Client: What are we starting from?

Consultant: A nanobody against a bacterial DUF503 domain-containing protein. Every structure and binding effect here is inferred by computation, not observed.

Target: MSNSIVGLCTIELYLPGMSSLKDKRRILKSLLTRMRNTFNVAAAEVGHQDKWQVALISFTTVSNSAAYTQRVLEDVLRWIDGAFPDIQVMSEEIDLL

Starting nanobody: DVQLVESGGGLVQAGGSLRVSCAASGRTSIIKNTGWFRQAPGKEREFVAAIFFSDDSTYYADSVKGRFTISRDSAKNTVYLQMNSLKPEDTAVYYCAAGWVSKVPISHLAEVASYWGQGTQVTVSS

Client: How does it sit?

Consultant: Numbering each chain sequentially, the contacts come from CDR3. Its Ser102 and Lys103 form backbone hydrogen bonds with target strand residues Ile94 and Leu96, while its Val101, Val104 and Val112 pack against Leu96. Its Trp100 and Glu111 meet a target helix. Each round is compared with the parent, the best design so far.

Client: What does Lys103Arg do in CDR3?

Consultant: Predicted binding is essentially unchanged. Arginine keeps lysine's positive charge, its packing on target Asp95 and the backbone bond, though binder Val112 loses touch with Leu96. The parent stays.

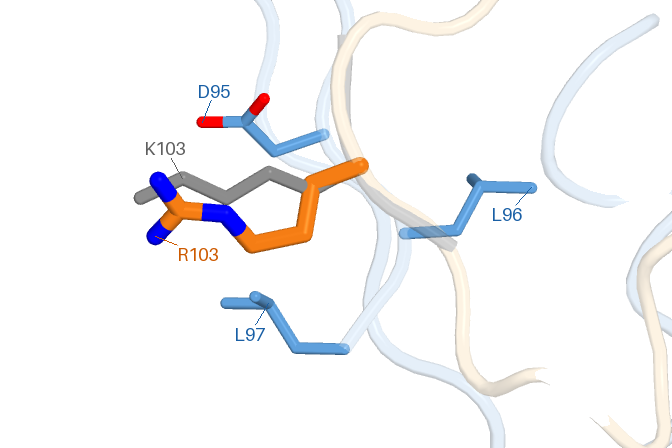
Lys103Arg near target Asp95, Leu96 and Leu97, with the old side chain gray, the new one orange and the target blue. Throughout, dashed lines are the polar contacts of just the one model drawn; the text counts only contacts that most of the models share.

Client: And Lys103Glu?

Consultant: Predicted affinity falls, and no reliable pose emerges. Placing a negative charge beside target Asp95 probably causes repulsion, so lysine remains.

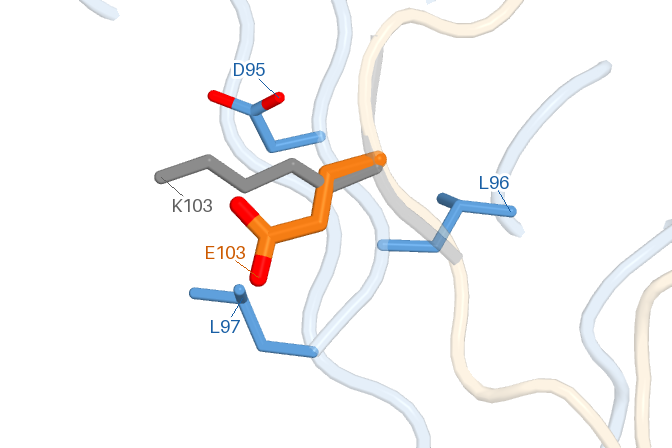
Lys103Glu with target Asp95, Leu96 and Leu97.

Client: What about Glu111Val, further along CDR3?

Consultant: A large predicted loss. Glutamate hydrogen-bonds to target Ser65 and the backbone of Ala66 and Ala67. The variant's placement is uncertain, but valine's side chain cannot make such bonds.

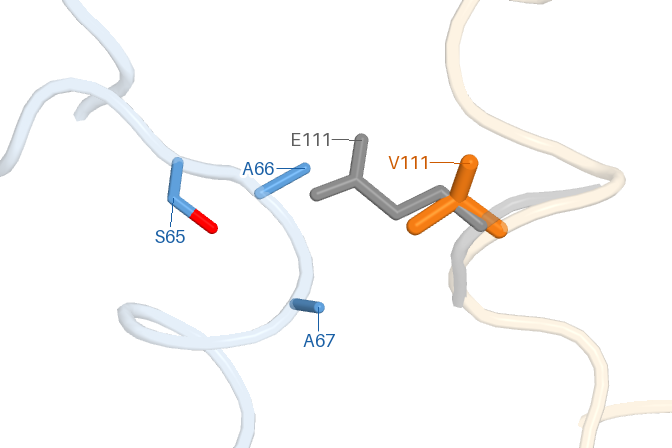
Glu111Val with target Ser65, Ala66 and Ala67.

Client: Suppose CDR3 takes Ser102Arg, Lys103Met, Val112Asn and Ser114Asn together?

Consultant: That ranks far worse, with no dependable pose. It removes the positive charge next to target Asp95 and makes polar a residue that packed on Ala66 and Leu96. Either could hurt, but the mutations cannot be judged separately.

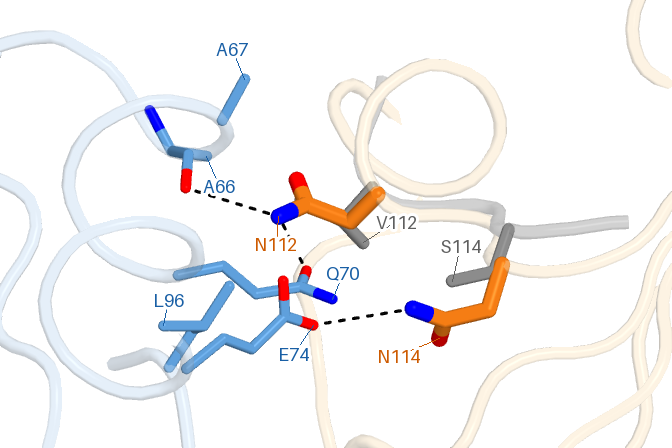
Val112Asn and Ser114Asn with target Ala66, Ala67, Gln70, Glu74 and Leu96.

Client: How does Val112Met fare alone?

Consultant: Predicted affinity falls sharply. Valine fits against target Ala66 and Leu96. Methionine is also hydrophobic but may be too long for that space, a guess without a trustworthy pose.

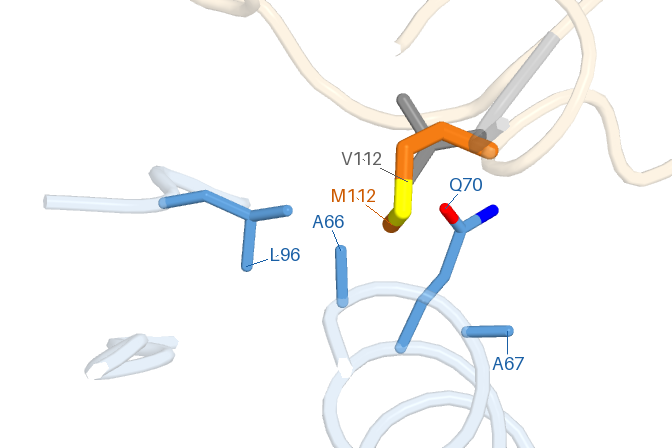
Val112Met with target Ala66, Ala67, Gln70 and Leu96.

Client: And Val104Ile in the same loop?

Consultant: Predicted binding is reduced. Valine rests on target Leu96, and isoleucine adds just one carbon, yet the complex is no longer modelled with confidence. The contacts don't explain why.

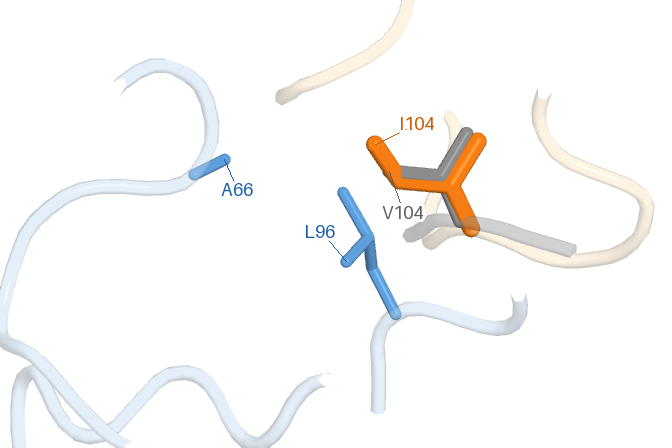
Val104Ile with target Ala66 and Leu96.

Client: What about Lys32Arg in CDR1, with Trp100Arg, Lys103His and Val104Trp?

Consultant: The set ranks worse and lacks a clear pose. In the parent, Lys32 only grazes target Glu92 and Trp100 lies against Glu74. Weaker charge beside Asp95 or extra bulk at Leu96 might be responsible, but neither is isolated.

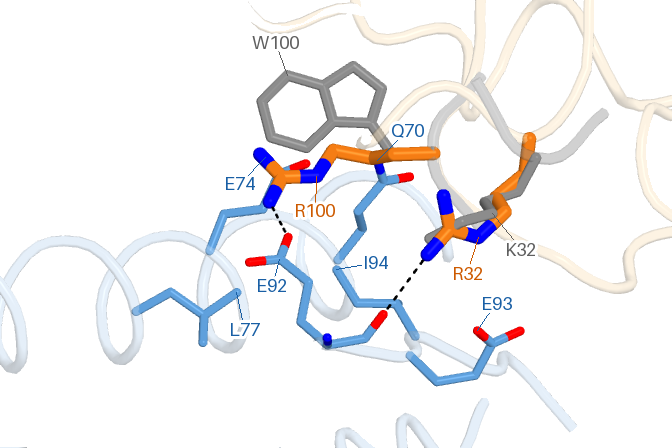
Trp100Arg and Lys32Arg with target Gln70, Glu74, Leu77, Glu92, Glu93 and Ile94.

Client: And Lys103Phe, Val104Trp, Glu111Ile and Ser114Ala?

Consultant: Predicted binding is greatly reduced, and the pose is unresolved. Both the charge facing target Asp95 and the glutamate's hydrogen bonds are given up. That echoes earlier single mutations, though no one change can be blamed. The starting design is still the parent.

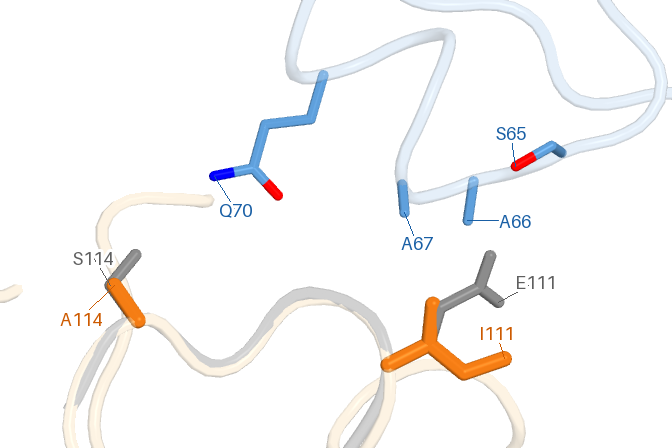
Glu111Ile and Ser114Ala, laid onto the parent's pose, with target Ser65, Ala66, Ala67 and Gln70.

Client: What happens with Trp100Asp in CDR3?

Consultant: Predicted affinity rises. Tryptophan packed against target Glu74, whereas aspartate hydrogen-bonds to Gln70. It also sits near the like-charged Glu74, but the new bond apparently outweighs that. This becomes the parent.

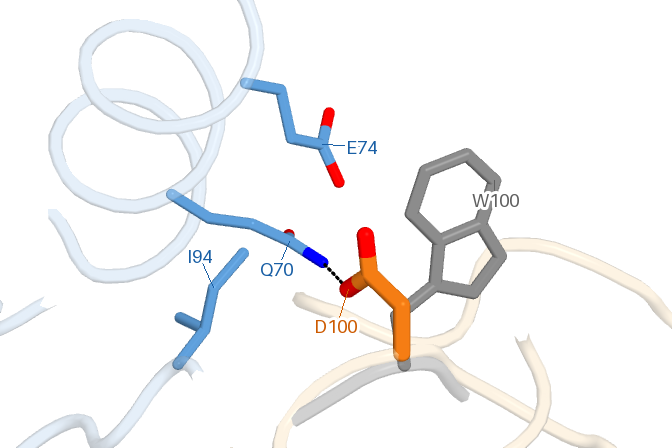
Trp100Asp with target Gln70, Glu74 and Ile94.

Client: From there, Ser102Asn?

Consultant: It ranks about the same. Asparagine keeps the backbone bond to target Ile94 and adds hydrogen bonds to Glu93 and Asp95, while binder Pro105 gains packing on Leu96. The new bonds may merely replace bonds to water. Serine stays.

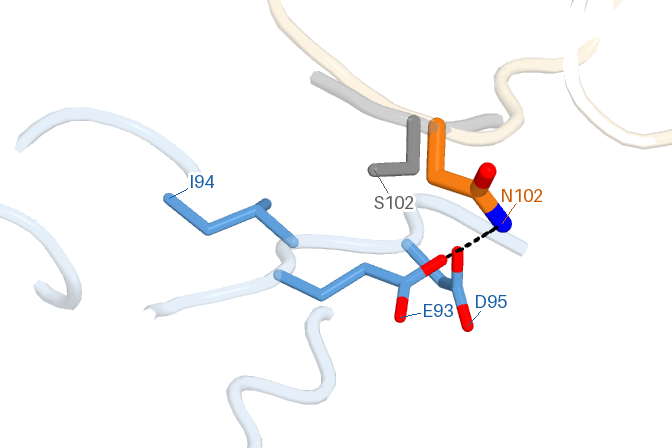
Ser102Asn with target Glu93, Ile94 and Asp95.

Client: How about Glu111Tyr?

Consultant: Predicted affinity drops steeply, leaving no credible pose. The parent's glutamate bonds to the backbone of target Ala66 and Ala67. Backbone NH groups at the start of a helix welcome a carboxylate, which a bulky, neutral tyrosine presumably cannot imitate.

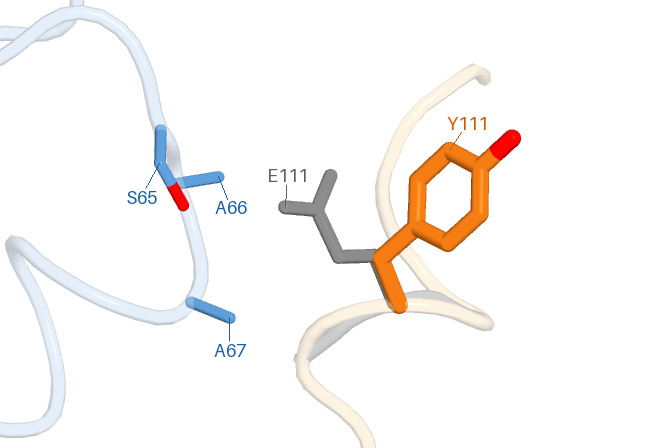
Glu111Tyr, laid onto the parent's pose, with target Ser65, Ala66 and Ala67.

Client: And Pro105Ser, also in CDR3?

Consultant: A predicted gain. Proline only brushes target Leu96 in this parent, and serine makes no lasting contact, but binder Lys32 now forms a salt bridge with target Glu92. Removing the rigid proline may let the loops settle differently. Serine is carried forward.

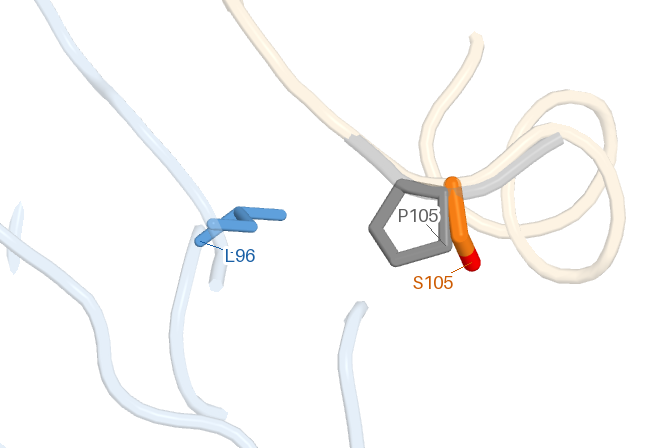
Pro105Ser with target Leu96.

Client: What does Lys103Ile do?

Consultant: It ranks far worse and cannot be placed reliably. Lysine lies along target Asp95 and Leu97, with its backbone bonded to Leu96. A short, branched, neutral side chain probably lacks the reach and charge that suit Asp95.

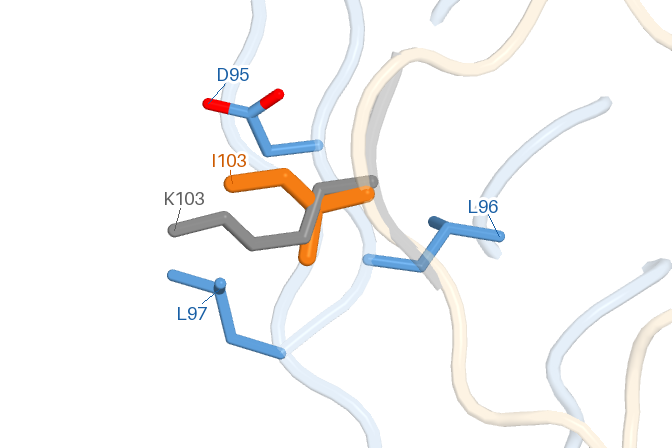
Lys103Ile with target Asp95, Leu96 and Leu97.

Client: What about Asp56Gly in CDR2, with Lys103Arg, Val104Met and Ser114His?

Consultant: Predicted binding is improved, making this the parent. Arg103 forms a salt bridge with target Asp95, and Met104 packs on Leu96 as valine did. His114 hydrogen-bonds to Gln70 and Glu74, which serine hardly reached. Position 56 has no steady contact before or after, and binder residues 102, 111 and 112 lose some packing. The new polar contacts may explain the gain, but no mutation can take the credit, and Lys103Arg alone was neutral earlier.

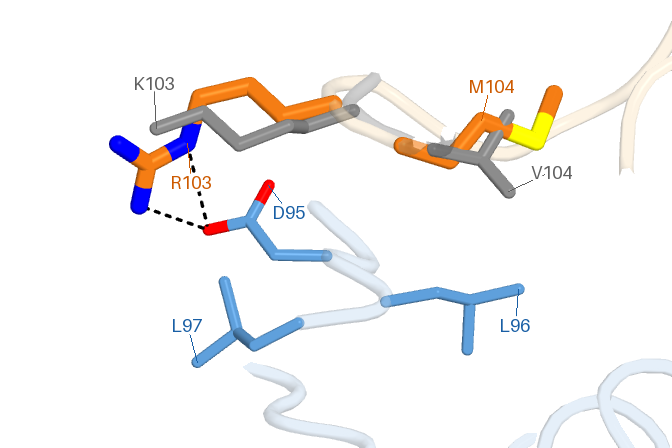
Lys103Arg and Val104Met with target Asp95, Leu96 and Leu97.

Client: And Glu111Trp?

Consultant: A heavy predicted loss, with the pose in doubt. The parent's glutamate packs on target Ala67 and bonds to its backbone. Like valine and tyrosine, tryptophan lacks the carboxylate this site seems to need.

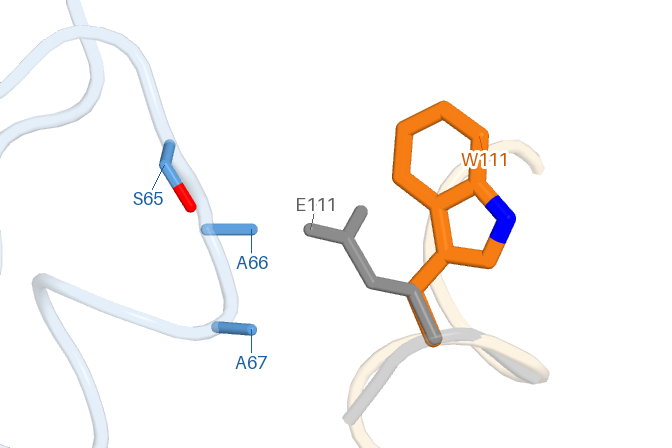
Glu111Trp, laid onto the parent's pose, with target Ser65, Ala66 and Ala67.

Client: What of Val101Leu, Ser102Tyr, Arg103Thr and Val112Met together?

Consultant: Predicted affinity falls a long way, and no convincing pose remains. The set removes the salt bridge to target Asp95 and enlarges both valines that pack on Gln70. Val112Met was damaging alone, though its share here is unknown.

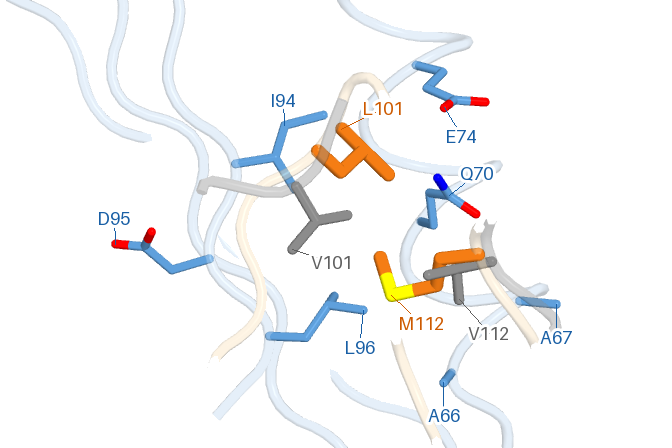
Val101Leu and Val112Met, laid onto the parent's pose, with target Ala66, Ala67, Gln70, Glu74, Ile94, Asp95 and Leu96.

Client: Which design is best overall?

Consultant: The one carrying Asp56Gly, Trp100Asp, Lys103Arg, Val104Met, Pro105Ser and Ser114His. It ranks far better than the start, and its interface is predicted with confidence.

Final nanobody: DVQLVESGGGLVQAGGSLRVSCAASGRTSIIKNTGWFRQAPGKEREFVAAIFFSDGSTYYADSVKGRFTISRDSAKNTVYLQMNSLKPEDTAVYYCAAGDVSRMSISHLAEVAHYWGQGTQVTVSS

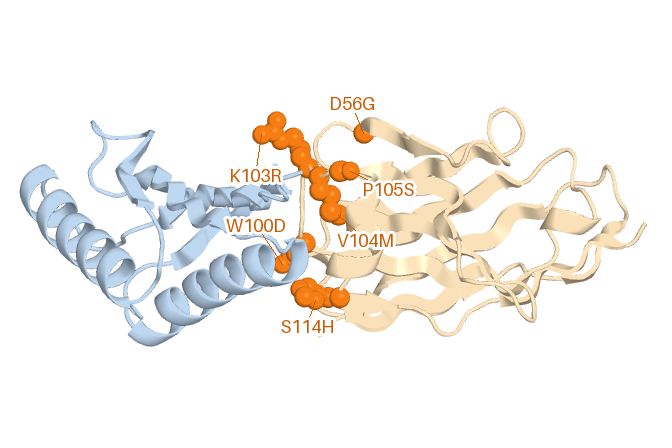
The final complex, with the target pale blue, the binder pale orange and side chains that differ from the start as orange spheres.

Client: So what does this target want from a binder?

Consultant: The predictions favor a CDR3 that pairs its backbone at 102 and 103 with target Ile94 and Leu96. They favor lysine or arginine at 103 facing Asp95, and glutamate at 111 against the start of the helix. Around Leu96 and Ala66, the best design keeps valines at binder positions 101 and 112, with methionine at 104 and histidine at 108.

Polar side chains appear to suit target Gln70 and Glu74: aspartate at binder position 100 and, less certainly, histidine at 114. Serine is preferred to proline at 105, and binder Lys32 can pair with target Glu92. Avoid acidic or neutral residues at 103, hydrophobic or aromatic ones at 111, methionine at 112 and isoleucine at 104.